# Fitting a nanobody to an Spx/MgsR family protein

A protein surface that mixes charged and greasy side chains poses a double problem: a binder has to cover the hydrophobic patches while giving nearby polar groups new partners for any water they lose. The site studied here, on an Spx/MgsR family RNA polymerase-binding regulatory protein, was such a surface. Every structure and every effect on binding below was a computational prediction, and none was measured.

Target sequence: MKKLSVFGIKNCNTMKKTFDFLNENNIPYQFIDYKKQAPDVALLEKFLEKVSLESLINKKGTTYKKLNEEDKQKMESENSALNMLSSNSSMIKRPIIEFPNGDLVLGFEPEKILSKVV

Starting nanobody: QVQLVESGGGLVQAGGSLRLSCAASGSLSRFSYVGWYRQAPGKQRELVAVIFHDGRTRYADSVEGRSTISSDNAKNTVYLQLSSLKPEDTAVYYCNALEKPRSGSSELNQYWGQGTQVTVSS

Folding the sequences together gives this model.
């Protein structure tokens, strides 16, 4: 059975829900922890082939909210945003789930996950 | 609180058919999906089939072409029709349902039935 790749930060309520769902439903995955393996720009560019920049950004966390207005404007442009996200992984949407066929699911969406594993 | 009750298991000869039923204690409309899993002795539980709230269905490769999942909303029941049964289909079959998220809630409620035994003799 081919494994999903689950990207994110381990100590997060949404990530706990994601792991619990995958484990309870016996869906195999590998976890890629941004704190142990920082996302480079190439990875983020790959995600942008499938999703919008706006959907990739976690604006709800304190890291994003503490940005000054200049830095928030940098988050509107792909080139500057990717550098900031690569350096500040808590601002990257989590989880990002990559399926073996290259499809992505952003956030914890159990119905979408299940529909793509079968 | 939702209860799921499976029925329709039993002993059947290879090549035979069974229809499994999963009766929910409430409306099926409250679920994002209802699925069937199975667990053979000494093996991990595996997905067999799932029906989503919009009517889409998906099947594991091991049962595709030999199974049909359907729902009867008036009876709050989901069915799994198994045909061309093989000894390797011997397992306890479990009904599983995921409740739709409530507005303003982060709770994710997943329910499991107690299971029904299917035994396929050679």

Numbering runs sequentially along each chain and follows no antibody scheme. At the start, the binder's CDR1 and CDR2 loops gathered around target E111, L114 and S115. CDR3 reached target K17, E24, N25, F108 and P110, while the framework met target E24, N25, N26 and V118. At each step a script applied swaps to the current lead, the best design up to that point.

## Step 1: S32N + F52Y + R56Y

When the binder took on S32N + F52Y + R56Y, its predicted engagement was severely impaired. In CDR2, F52 had rested against target E111 and S115, and R56 had formed a salt bridge with that glutamate. Tyrosine could not supply arginine's charge, a possible cause, but the variant had no reliable pose to inspect. The starting design remained the current lead.

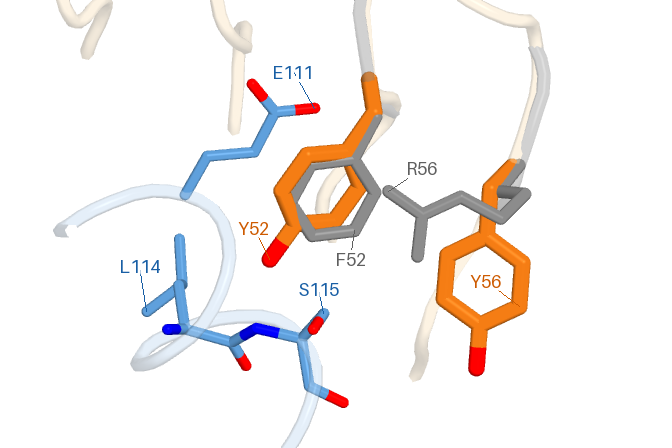
F52Y and R56Y are overlaid on the earlier pose, with old side chains gray, new ones orange, and target E111, L114 and S115 blue. These views use one predicted model apiece and draw its polar contacts as dashes; the text follows the consensus of the predictions, so the two can differ.

## Step 2: Y33F + L98K + L108P

When we introduced Y33F + L98K + L108P, we saw much looser modelled binding and no trustworthy pose. Both CDR3 leucines had leaned on target P110, and binder L108 also on target F108. A charge and a backbone-restricting proline plausibly suited that greasy patch poorly. The swaps were dropped.

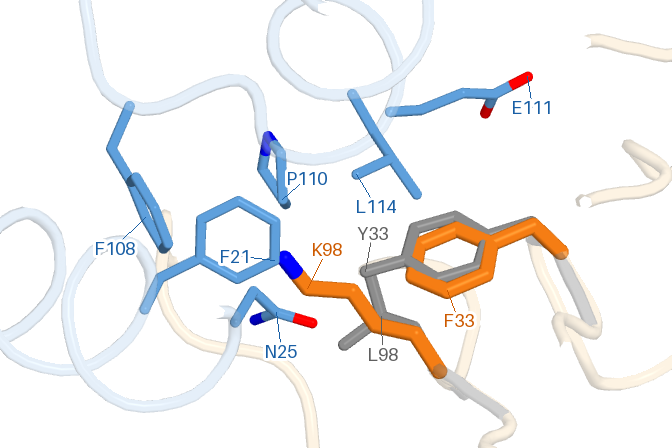
Y33F and L98K are placed on the earlier pose near target F21, P110, E111 and L114.

## Step 3: F52L + R56P + N96R

Per the run, F52L + R56P + N96R appeared to compromise predicted binding badly and was discarded. CDR2 gave up an aromatic ring and a positive charge beside target E111, while binder N96, which had only grazed target N25, grew much larger. No dependable complex emerged to show which mattered.

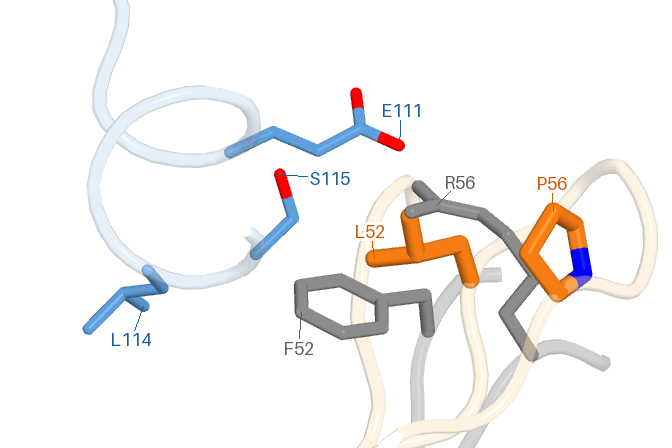
F52L and R56P appear with target E111, L114 and S115.

## Step 4: Y33F + F52R + L108I

With Y33F + F52R + L108I, engagement was expected to be greatly weakened, so the current lead stood. In CDR1, Y33 had lain across target E111 and L114, and phenylalanine removed its hydroxyl. Arginine at binder position 52 might have paired with that glutamate, but the binder could not be placed with confidence.

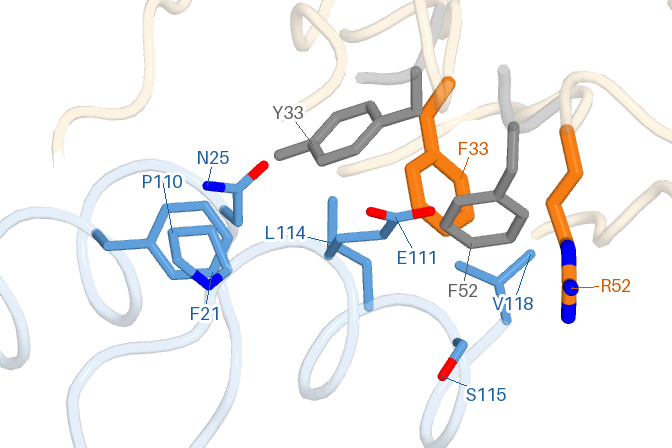
Y33F and F52R are shown near target E111, L114 and S115.

## Step 5: Y59F + N96R + S106I

Introducing Y59F + N96R + S106I gave far looser computed binding and an uncertain pose, and nothing was kept. Binder Y59 had made no lasting contact, and S106 had hydrogen-bonded to target K17 through its backbone. Crowding by the new arginine near target N25 would fit both this result and step 3, though N96R was never tested alone.

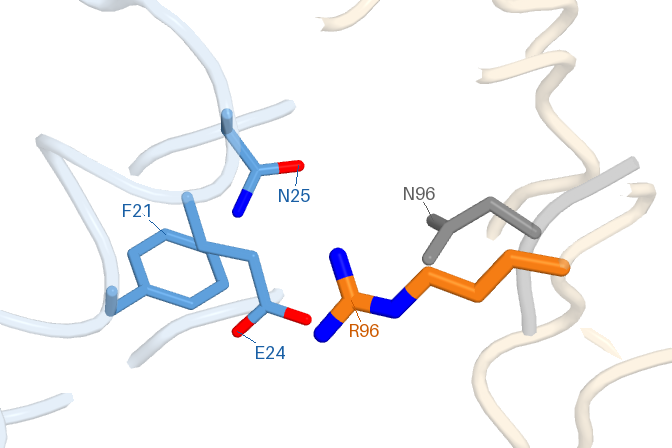
N96R is drawn with target F21, E24 and N25.

## Step 6: Y33R + S106G + L108I

In the calculations, Y33R + S106G + L108I appeared to undermine binding severely, leaving no convincing pose, and was rejected. A flexible cation replaced the ring that had covered target L114. Glycine may also have loosened the stretch of CDR3 backbone that met target K17.

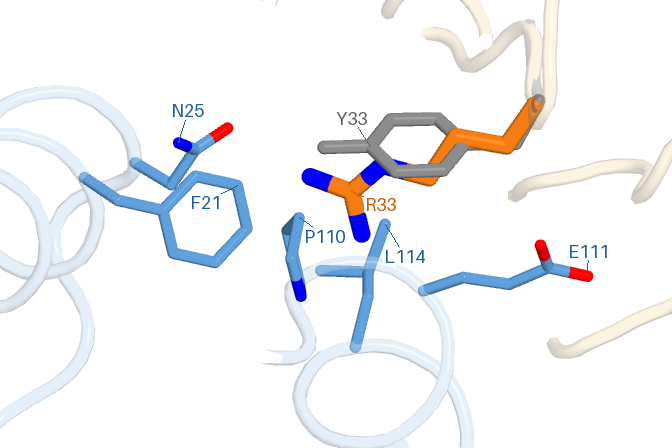
Y33R is superimposed on the earlier pose near target P110, E111 and L114.

## Step 7: F52Y + R58S + S106R

Once the binder carried F52Y + R58S + S106R, predicted engagement fell sharply and its position became uncertain. Binder R58 had hydrogen-bonded to the backbone of target S115 and lain against target V118, a reach that serine probably lacked. Arginine at binder position 106 also risked repelling target K17. The current lead stayed.

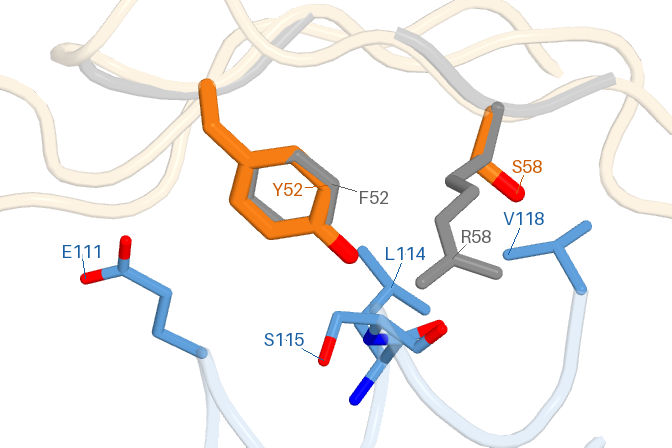
F52Y and R58S are overlaid on the earlier pose with target E111, S115 and V118.

## Step 8: Y33G + F52D + S106T

After Y33G + F52D + S106T, we saw much weaker modelled binding without a settled pose, and the set was dropped. Both binder rings that had flanked target E111 were gone. Aspartate would also have brought a negative charge close to that glutamate, probably compounding the lost packing.

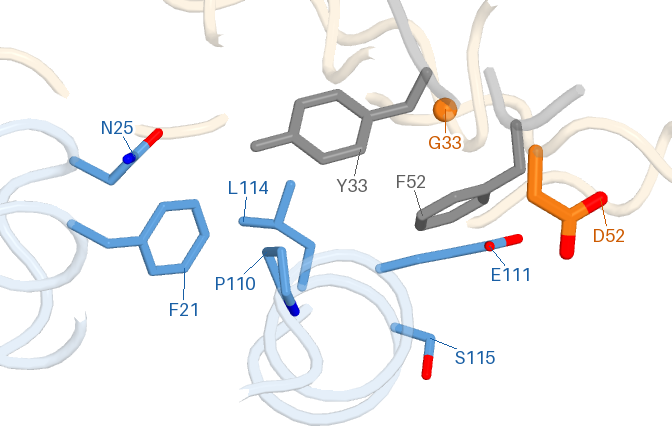
Y33G and F52D appear near target E111, L114 and S115.

## Step 9: Y33N + Y59R + Q110M

By prediction, Y33N + Y59R + Q110M compromised binding heavily and was not retained. Binder Q110 in CDR3 had hydrogen-bonded to target E24 and N25, and methionine had no amide to do the same. Losing the Y33 ring may have contributed, but the new contacts could not be read reliably.

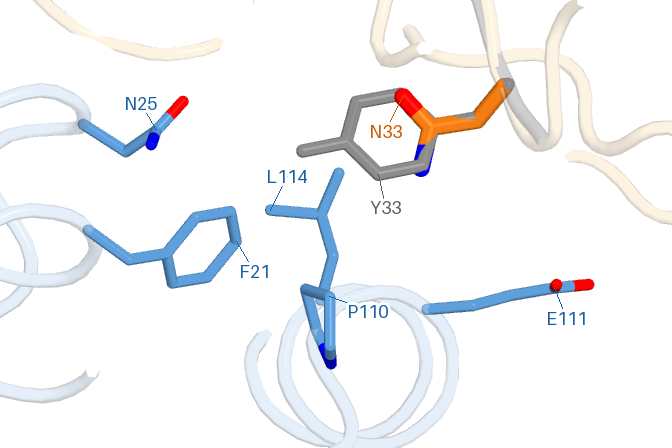
Y33N is set on the earlier pose near target P110, E111 and L114.

## Step 10: H53S + S106D + N109V

When the binder took on H53S + S106D + N109V, its predicted engagement was roughly preserved. Binder D106 kept the backbone hydrogen bond to target K17 and added a salt bridge. In CDR2, H53 had hydrogen-bonded to target E111, which serine only brushed, while binder position 109 made no stable contact either way. Gain and loss may have cancelled, and the starting design remained the current lead.

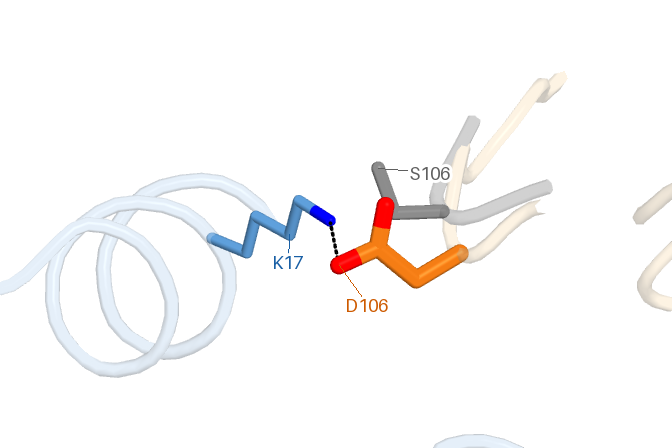
S106D is shown with target K17.

## Step 11: S32T + S106K + Q110E

When we introduced S32T + S106K + Q110E, computed binding became far looser, with no credible pose. Two swaps set like charges together: binder K106 near target K17, and binder E110 near target E24. Repulsion was a reasonable, unproven explanation. The variant was discarded.

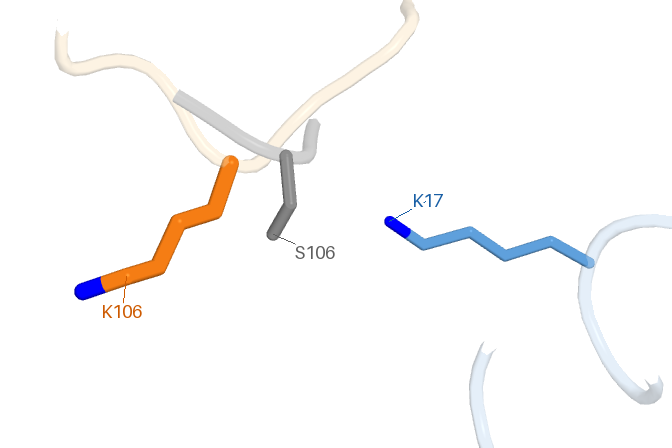
S106K is overlaid on the earlier pose beside target K17.

## Step 12: F52S + R58H + S106D

Per the run, F52S + R58H + S106D appeared to damage predicted binding greatly, gave no dependable pose and was rejected. Because S106D had been tolerated in step 10, suspicion fell on the CDR2 swaps, which shortened the side chains covering target E111, S115 and V118.

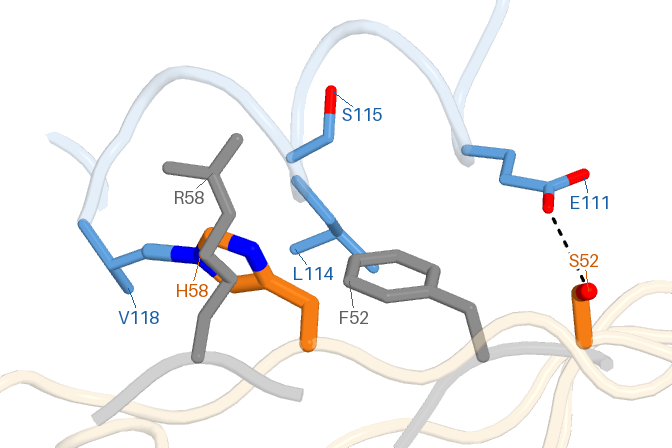
R58H and F52S are drawn with target E111, S115 and V118.

## Step 13: S32N + Y59I + L108I

With S32N + Y59I + L108I, engagement was expected to be strongly impaired, and the current lead held. Binder S32 had only skimmed target E111, Y59 had no regular partner, and isoleucine kept binder position 108 hydrophobic. The old contacts did not explain so large a loss, and the new pose was unreliable.

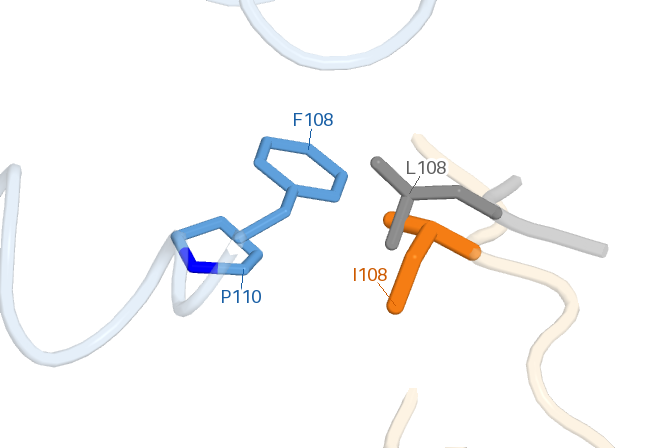
L108I appears with target F108 and P110.

## Step 14: S32K + F52A + Q110T

Introducing S32K + F52A + Q110T produced much looser modelled binding and no secure placement. Alanine removed the ring against target E111 and S115, and threonine was probably too short to bridge target E24 and N25. Any attraction between the new lysine and target E111 evidently fell short, and the swaps were dropped.

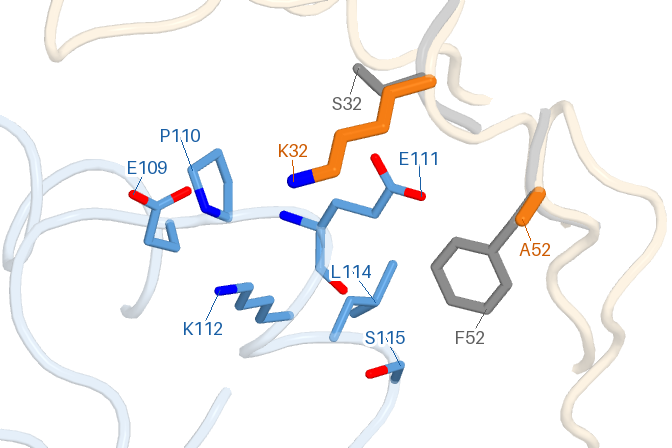
S32K and F52A are placed on the earlier pose near target E109, E111 and S115.

## Step 15: Y33A + K100R + L108I

In the calculations, Y33A + K100R + L108I appeared to boost binding, and this variant became the current lead. Binder I108 kept leucine's contacts with target F108 and P110, and binder Q110 gained packing against target F21. Yet binder A33 only grazed target L114, and R100, like the lysine before it, had no steady partner.

A small resettling of CDR3 may have outweighed the lost ring. No single swap could claim the credit, and L108I had also been present in steps 4, 6 and 13.

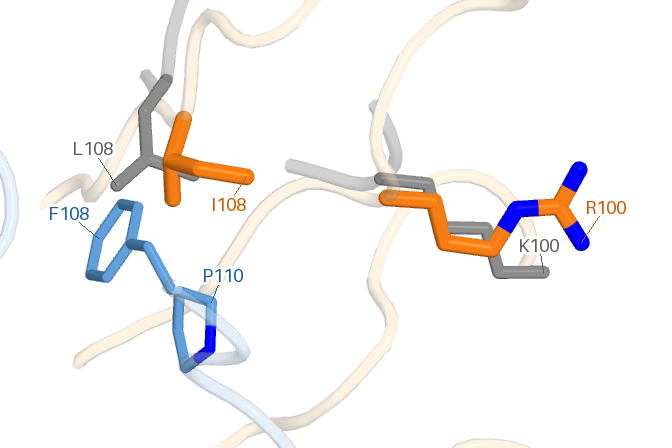
L108I and K100R are shown with target F108 and P110.

## Step 16: A33Y + S106D + E107D

Once the binder carried A33Y + S106D + E107D, its predicted engagement was far weaker than the current lead's, and the set was rejected. Binder Y33 regained its packing against target E111 and L114, but CDR3 let go of target K17. Binder S106 had held that lysine by backbone and side-chain hydrogen bonds, and E107 had brushed it, whereas neither aspartate kept a stable contact. Since D106 had reached the lysine in step 10, its effect seemed to depend on its surroundings, perhaps because adjacent aspartates reshaped the loop.

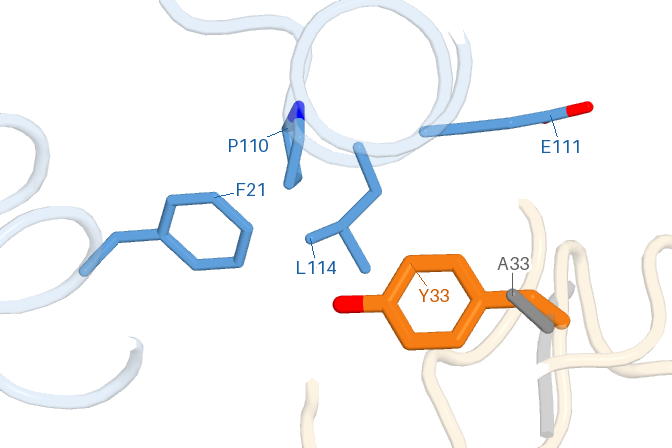
A33Y is drawn with target F21, P110, E111 and L114.

## Step 17: E99Q + E107D + N109V

When we introduced E99Q + E107D + N109V, we saw tighter computed binding, and all three CDR3 swaps joined the current lead. With S106 in place, binder D107 formed a salt bridge to target K17, which the longer glutamate had scarcely touched. The shorter side chain may have positioned its charge better. Binder positions 99 and 109 had no lasting contacts before or after, though indirect effects remained possible. The gain came despite framework R45 losing its backbone hydrogen bond to target N26.

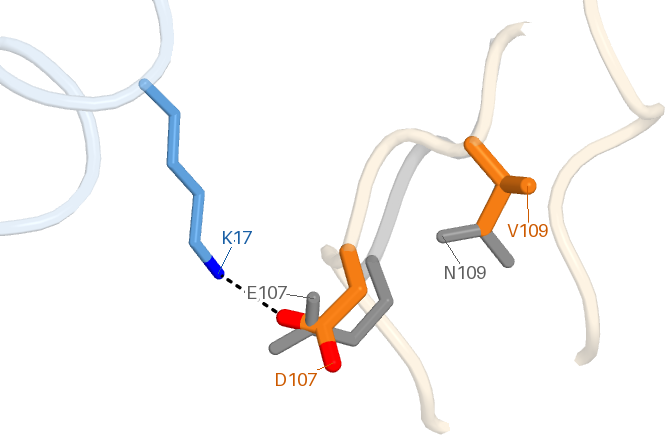
E107D and N109V appear with target K17.

## Step 18: F31L + A33Y + P101L

Per the run, F31L + A33Y + P101L appeared to strengthen predicted binding and was adopted. Binder Y33 again covered target E111 and L114, neighbouring S32 gained packing and a hydrogen bond with that glutamate, and R45 recovered its bond to target N26. In exchange, binder R56 lost its salt bridge to target E111, F52 its contact with target L114, and I108 its contact with target P110.

Binder positions 31 and 101 had no steady target contact before or after, but the leucines may have altered loop shape. Given steps 15 and 16, the tyrosine's value apparently depended on the swaps accompanying it.

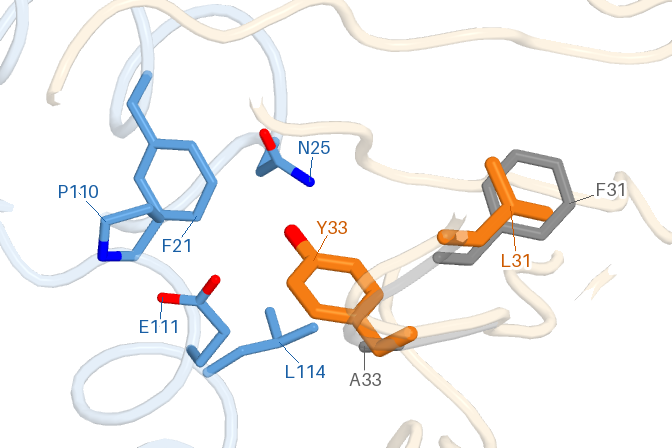
A33Y and F31L are shown near target P110, E111 and L114.

## The final design

The design from step 18 was the best overall, predicted to bind far better than the start and modelled with a confident interface. Its net changes were F31L + E99Q + K100R + P101L + E107D + L108I + N109V. In this complex, binder R100 formed salt bridges with target E109 and E111, contacts it had lacked when first introduced.

Final sequence: QVQLVESGGGLVQAGGSLRLSCAASGSLSRLSYVGWYRQAPGKQRELVAVIFHDGRTRYADSVEGRSTISSDNAKNTVYLQLSSLKPEDTAVYYCNALQRLRSGSSDIVQYWGQGTQVTVSS

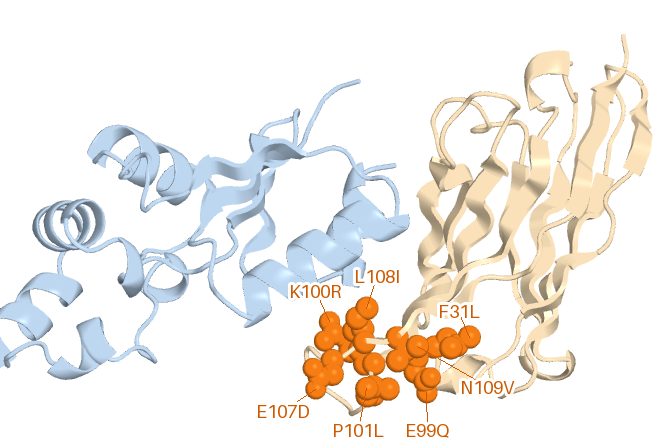
The whole final complex shows the target in pale blue and the binder in pale orange, with side chains that differ from the start as orange spheres.

## What this target wants from a binder

The predictions favored complementary charges in CDR3: aspartate at binder position 107, beside a hydrogen-bonding S106, for target K17, and arginine at 100 for target E109 and E111. Target E24 and N25 were served by neutral hydrogen-bonding groups on binder Q110 and framework Y37 and W112.

They also favored covering the greasy patches, with binder L98 on target F21 and P110, I108 on target F108, and L47 and V50 on target L114. Every lead kept the binder's aromatic F52 against target E111 and S115 and its long R58 against target V118. Binder position 33 accepted tyrosine or alanine, depending on context.

The predictions argued against placing like charges beside target K17, E24 or E111, putting lysine and proline on the hydrophobic patch, installing arginine at binder position 96, or pairing aspartates at 106 and 107. Every variant that replaced binder F52, R56, R58 or Q110 also fared far worse. Because swaps always came in groups, these warnings apply most firmly to the combinations tried.